Biochemist: An arginine sits among the strands of this site, in company with tyrosines and an aspartate. The target is ribonuclease P protein subunit p14 from Gadoidei, and the binder is a nanobody.

Target sequence: MQPAIFERVVVKNSPVYQYMKVSLVLEHVQTKLTAVELKHLITTGLKSLYGEVGAAFPFDLLTFEEDTLTAVLRVYSRGLVRLWSSLTLLGFFQQQRCAFRVLQVSPYLLSLTGNSRDLTLD

Starting nanobody: EVQLVESGGGLVQAGESLRLSCAASGSIANAAEVGWYRQPPGKQREGVAAIDDRGYIMYAESVKGRFAISKANAKNTVYLQMNSLRPEDTAVYYCKVILDYRTYWGQGTQVTVSS

The two are predicted to dock like this:
């Protein structure tokens, strides 16, 4: 009898994500950017750094606040470093300079939204 | 735009159960996440439970095994079954939905657990 077999099947439903709260800083602060354009920009960064095969590990854009250019991204845990590296190396959007700032990383979305003080850096 | 209304809160004694409901004014079938948060007296809001769009369920460690979250898409309603309640579960409970890249919050329902 191997009760671990049943337990391991149940564990396949456990959360395996990482969540990143990020902000996009643009050279021209008046530039408008939609959620679709942000997703495309991040996808471009992944493809640029890791090619089409590496970019096959998807991320999800969960929220995007257009006024502050703040977003929450979801990615499988094994894709976190890949996503983070791509964001760090992105430097241009539509021929203007840009930079992503990673504000918070957590395996649980619950902790991102419940602690605003961890998001306020001096 | 989606409006969320929580219900089912109240005053109970330790060890009892409550079931919270969160009624959404529109479809939540495609929500990226539905969840429950709480704000204990004098403390910051903290996450309690969530279900994402892939069916993953997350719980705060303090409520694992006692609370159960569920979503009824046909009723546009999110539930939180709270069993074996403790005085430290006393808080205002808020429903949260992430839909179309936006976060929506309910007004909250008070849960008070007396010893």
């Amino acid at each position: 009898m191997q009760p671990a077999i049943f337990e391991r099947v149940v564990v396949k439903n456990s959360p395996v994500y990482q969540y990143m709260k990020v902000s996009l800083v643009l050279e021209h602060v008046q530039t408008k950017l939609t959620a679709v354009e942000l997703k495309h920009l991040i996808t471009t960064g992944l493809k640029s750094l890791y090619g089409e095969v590496g970019a096959a590990f998807p991320f999800d854009l969960l929220t995007f606040e257009e006024d502050t250019l703040t977003a929450v991204l979801r990615v499988y845990s094994r894709g976190l470093v890949r996503l983070w590296s791509s964001l760090t190396l992105l430097g241009f959007f539509q021929q203007q300079r840009c930079a992503f700032r990673v504000l918070q990383v957590s395996p649980y979305l619950l902790s991102l939204t419940g602690n605003s003080r961890d998001l306020t850096l001096d | 735009e989606v409006q969320l209304v929580e219900s089912g809160g109240g005053l109970v004694q330790a060890g009892e159960s409550l079931r919270l409901s969160c009624a959404a004014s529109g479809s939540i079938a495609n929500a990226a996440e539905v969840g429950w948060y709480r704000q204990p007296p004098g403390k910051q809001r903290e996450g309690v439970a969530a279900i994402d769009d892939r069916g993953y369920i997350m719980y705060a460690e303090s409520v694992k095994g006692r609370f159960a979250i569920s979503k009824a898409n046909a009723k546009n309603t999110v539930y939180l079954q709270m069993n074996s309640l403790r005085p430290e579960d006393t808080a205002v409970y808020y429903c949260k939905v992430i839909l179309d890249y936006r976060t929506y919050w309910g007004q909250g329902t008070q849960v008070t657990v007396s010893s």

How do they meet?

Structural biologist: Every structure and binding outcome here comes from computation, not experiment. Numbering is sequential along each chain, with no antibody scheme. That arginine is the target's R74, and it forms salt bridges with the binder's D52 and D53 in CDR2. The binder's E33 and Y37 lie against the target's helical L109 and L110, respectively, while CDR3 meets the strand around target T63. Each mutant is compared with the parent, the best design up to that point.

Biochemist: Would you class E33N as affinity-enhancing, affinity-reducing or neutral?

Structural biologist: Affinity-enhancing, by prediction, so it becomes the parent. This CDR1 residue rests on target L109 before and after, and the binder's M58 gains contact with target L110. A shorter side chain may fit better beside the leucine.

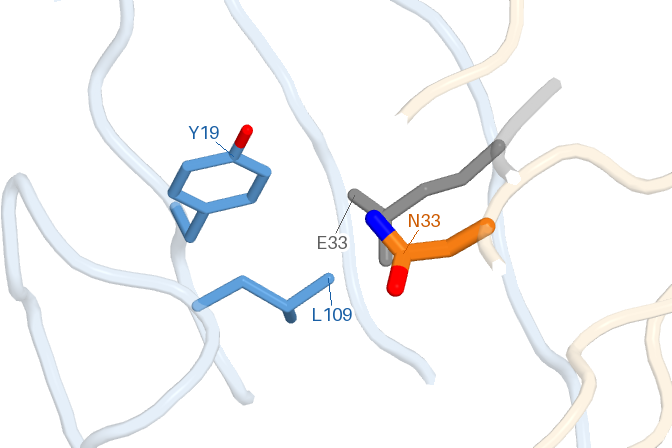
E33N near target Y19 and L109, with the old side chain gray, the new one orange and target residues blue. These views use one predicted model apiece and draw its polar contacts as dashes; the text follows the consensus of the predictions, so the two can differ.

Biochemist: True or false: with D52N, the binder no longer binds as well as the parent.

Structural biologist: True, predicted binding is far worse. The amide cannot keep the aspartate's salt bridge to target R74, and no reliable binding arrangement emerges. Lost charge could matter in this parent, though that does not establish a general need for the bridge.

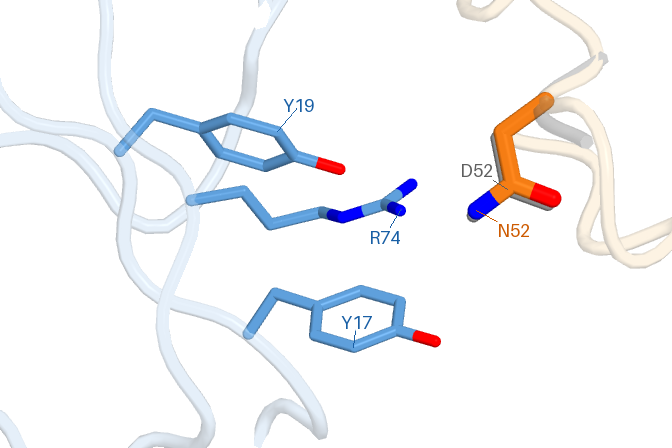
D52N laid onto the parent's pose, near target Y17, Y19 and R74.

Biochemist: Does N33Y+I98H improve binding?

Structural biologist: No, it is predicted to make binding much worse. In the parent, N33 lies on target L109 and CDR3's I98 on target T63, but the mutant cannot be placed with confidence. Either ring might crowd its spot, and I cannot separate their effects.

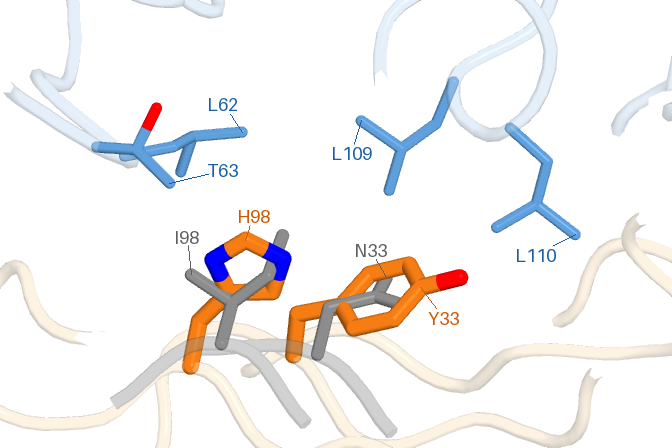
N33Y+I98H with target L62, T63, L109 and L110.

Biochemist: Choose a label for R54Y+Y101N: beneficial, detrimental or neutral.

Structural biologist: Strongly detrimental in the model. The binder's R54 forms a salt bridge with target D60 and hydrogen bonds with Y17 and Y76. Its Y101 covers target A35, L61 and T63 and makes a backbone hydrogen bond with F64. Removing the charge from one and the large nonpolar surface from the other leaves no dependable pose, and either could be responsible.

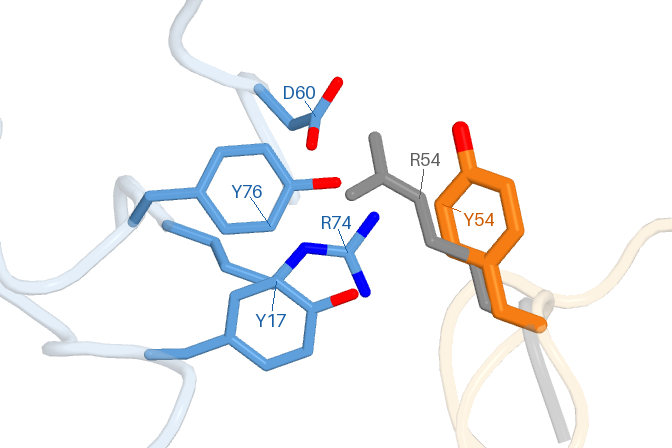
R54Y laid onto the parent's pose, with target Y17, D60, R74 and Y76.

Biochemist: How would D100N change the interaction?

Structural biologist: It likely wouldn't change predicted binding, so the parent stays. Neither side chain at this CDR3 position keeps hold of the target. The binder's R54 newly leans on target R74, to no evident benefit.

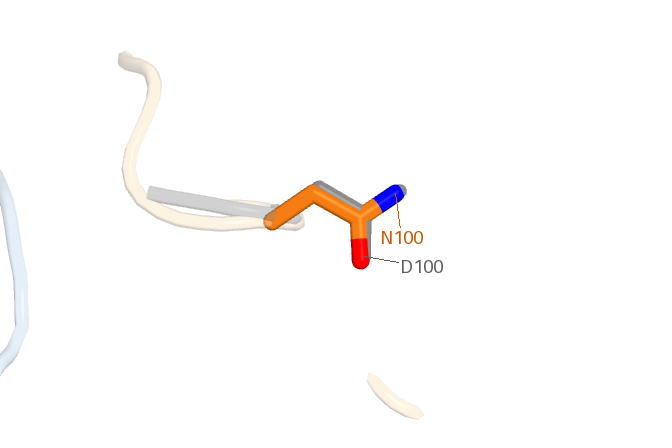
D100N with the old binder laid onto the new pose and no target residue close enough to draw.

Biochemist: A colleague thinks D52Q+Y56F binds more poorly than the parent. Is that so?

Structural biologist: Yes, the prediction agrees, by a wide margin. Glutamine replaces the charged partner of target R74 with a longer, neutral one, while the binder's Y56, which only grazes target V16, loses its hydroxyl. The resulting pose is too uncertain to tell which matters.

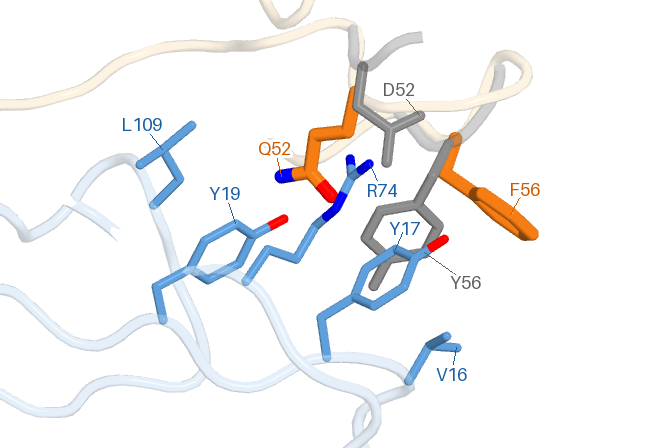
D52Q+Y56F laid onto the parent's pose, near target V16, Y17, Y19, R74 and L109.

Biochemist: How would you classify A50I?

Structural biologist: As affinity-reducing in the model. This CDR2 alanine sits against target L110, and isoleucine reaches L109 as well. Since more contact brings no reward, I infer that there is little room here.

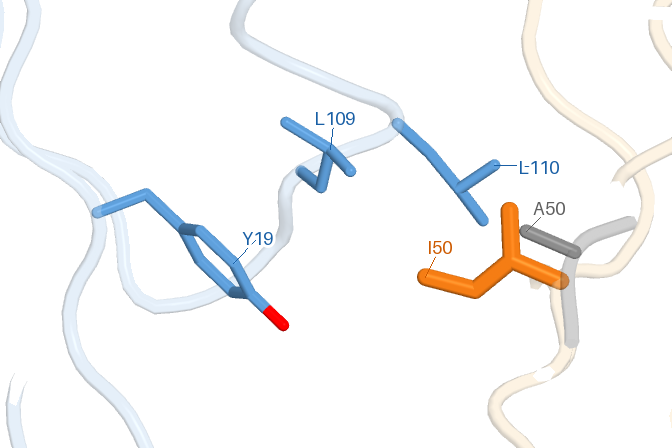
A50I beside target Y19, L109 and L110.

Biochemist: True or false: M58E+Y59F no longer binds as well as the parent.

Structural biologist: False, it is predicted to bind far better and becomes the parent. In CDR2, E58 keeps methionine's packing against target Y108 and L110 and adds hydrogen bonds to the backbone of L109 and L110. A carboxylate suits exposed backbone NH groups, such as those at the start of a helix. The binder's R45 also gains contact with target L119. Position 59 only brushes L110 either way, so E58 looks the likelier cause, though the two are not separated.

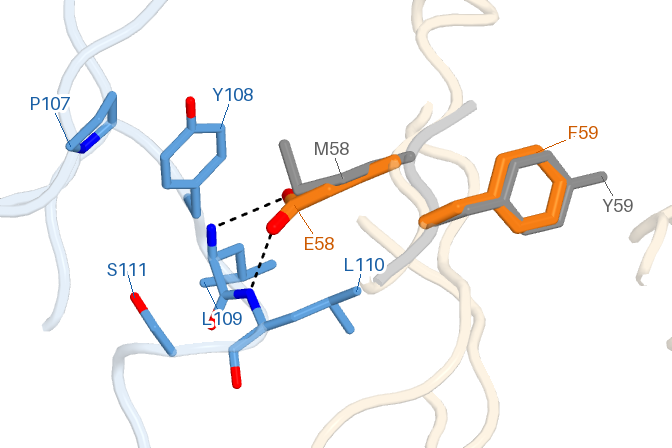
M58E+Y59F beside target P107, Y108, L109, L110 and S111.

Biochemist: Does E58L+Y101R improve binding?

Structural biologist: No, modelled binding is far worse, with no convincing pose. Leucine's side chain cannot hydrogen-bond to the backbone of target L109 and L110, and arginine brings charge to where tyrosine covers target A35 and L61. Both are plausible liabilities.

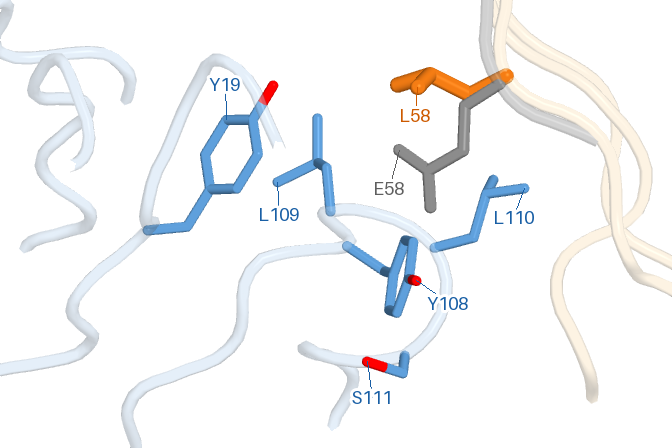
E58L laid onto the parent's pose, with target Y19, Y108, L109, L110 and S111.

Biochemist: Which label fits Y101L?

Structural biologist: Neutral, as predicted, and the parent stays. Leucine gives up target A35, picks up L62, and keeps L61, T63 and the backbone hydrogen bond with F64. An aromatic ring is apparently optional here.

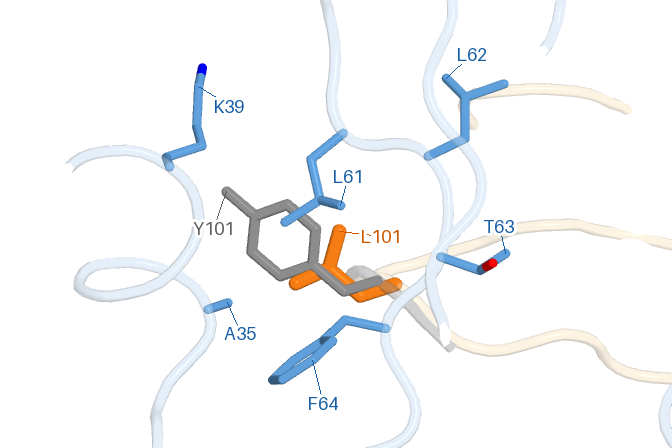
Y101L with target A35, K39, L61, L62, T63 and F64.

Biochemist: How would E58D+F59Y change the interaction?

Structural biologist: It is expected to weaken it greatly. D58 still touches target L110 but loses Y108 and the backbone hydrogen bonds, while the restored Y59 remains at the fringe of L110. Aspartate keeps the charge, so its shorter reach is my suspect, although the reversion at 59 could contribute.

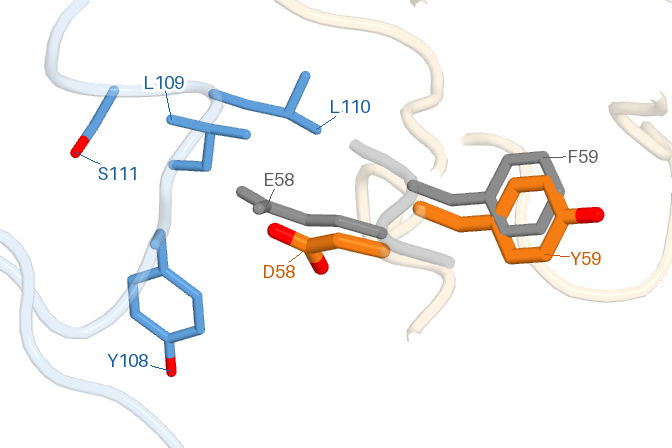
E58D+F59Y beside target Y108, L109, L110 and S111.

Biochemist: My colleague expects E58I+F59Y to bind more poorly than the parent. Your opinion?

Structural biologist: The model agrees: much more poorly. I58 lies against target V9, Y108 and L110 but makes no hydrogen bonds, and Y59 now just skims V9. With the same caveat about 59, nonpolar packing seems a poor replacement for glutamate's hold on the backbone.

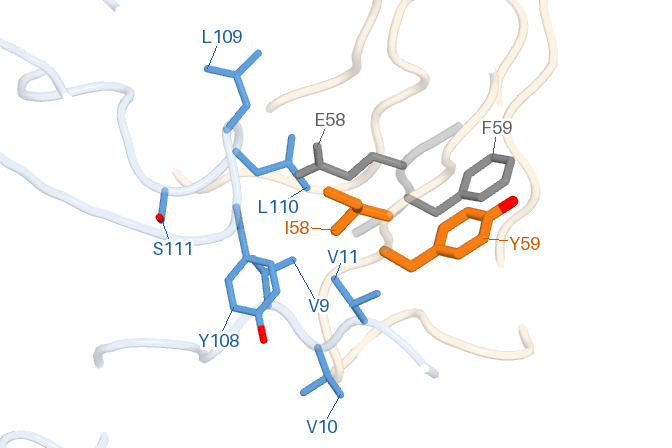
E58I+F59Y near target V9, V10, V11, Y108, L109, L110 and S111.

Biochemist: How do you classify A50T+R54G?

Structural biologist: Affinity-reducing, by prediction. T50 touches target L110 as alanine does, but glycine abandons the salt bridge to target D60 and the hydrogen bonds to Y17 and Y76. Those contacts may outweigh R54's unfavorable closeness to the positive target R74, though threonine's extra bulk could also explain the decline.

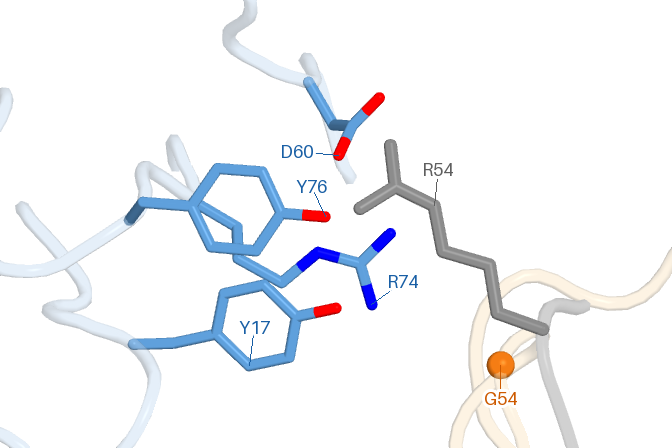
R54G with target Y17, D60, R74 and Y76.

Biochemist: True or false: with D52G, the binder no longer matches the parent.

Structural biologist: False, it is predicted to bind about as well, and the parent stays. Position 52 loses its salt bridge to target R74, and the binder's R54 loses its hydrogen bond to target Y17. So that bridge is dispensable in this parent, and charge alone is an incomplete account of the earlier D52N result.

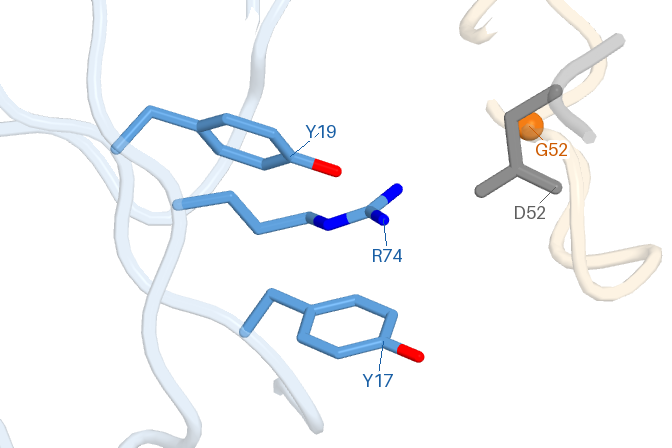
D52G near target Y17, Y19 and R74.

Biochemist: Does A50P+Y101I improve binding?

Structural biologist: No, computed binding is far worse, and the binder shifts. P50 reaches target L109 as well as L110, while I101 makes the same contacts as leucine did. The binder's D52 leaves target R74 for L109, and its K96 bonds to the backbone of target L112, but N33 loses L109 and Y37 loses L110. Proline may distort the binder's strand, though I cannot rule out the branched isoleucine.

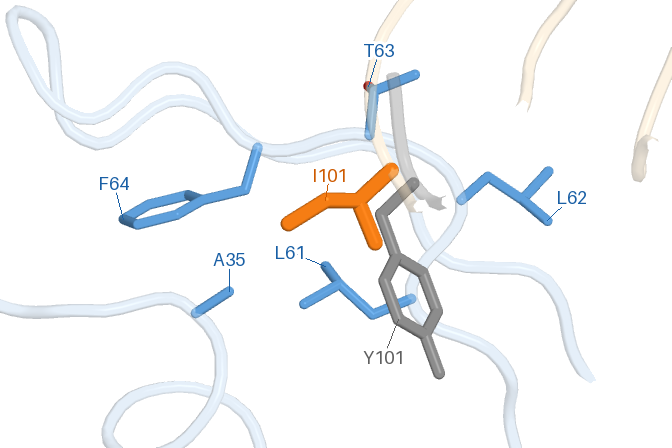
Y101I with the old binder laid onto the new pose, beside target A35, L61, L62, T63 and F64.

Biochemist: What label would you give N33D+D52N?

Structural biologist: Beneficial in the prediction, so it becomes the parent. D33 stays on target L109, while N52 trades the salt bridge for glancing contact with target Y17, Y19 and R74. The binder's I98 gains target L62, its R45 loses L119, and its R54 loses the hydrogen bond to Y17. These contacts do not explain the gain. D52N fared badly in an earlier parent, so D33 or the substitutions at 58 and 59 may compensate.

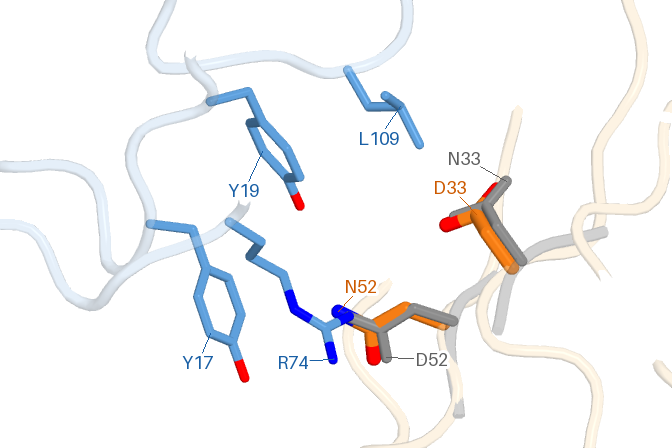
N33D+D52N with target Y17, Y19, R74 and L109.

Biochemist: Which design comes out best overall?

Structural biologist: That last mutant, which is E33D+D52N+M58E+Y59F relative to the start. It has a confidently modelled interface and is predicted to bind far better than the starting nanobody.

Final sequence: EVQLVESGGGLVQAGESLRLSCAASGSIANAADVGWYRQPPGKQREGVAAINDRGYIEFAESVKGRFAISKANAKNTVYLQMNSLRPEDTAVYYCKVILDYRTYWGQGTQVTVSS

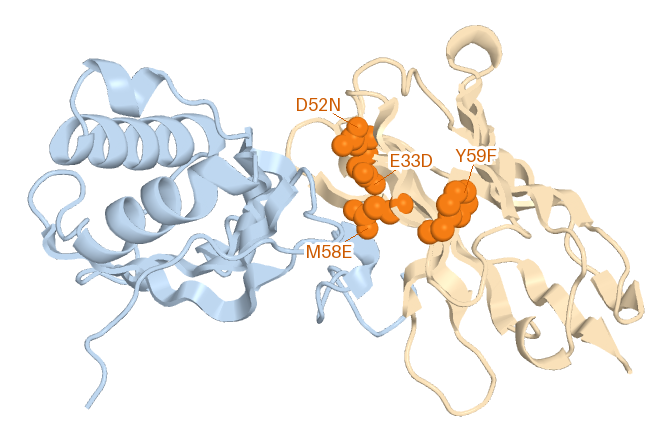
The whole final complex, with the target pale blue, the binder pale orange and side chains that differ from the start as orange spheres.

Biochemist: So what does this target want from a binder?

Structural biologist: The predictions favor glutamate at binder position 58, long enough to hydrogen-bond to the backbone of target L109 and L110, in company with F59. Against those leucines they favor alanine at 50 and a short polar residue at 33, alongside Y37.

On the strands, the favored design keeps binder D53 paired with target R74, and binder R54 with target D60 and Y76. Position 52 can do without its charge, depending on the rest of the binder. In CDR3, I98 lies on target L62 and T63, and either tyrosine or leucine serves at 101, with its backbone bonded to target F64.

The predictions argue against extra bulk at 50. On the evidence of paired substitutions, they also discourage shortening 58 or making it nonpolar, removing R54, putting rings at 33 and 98 together, and placing asparagine or arginine at 101.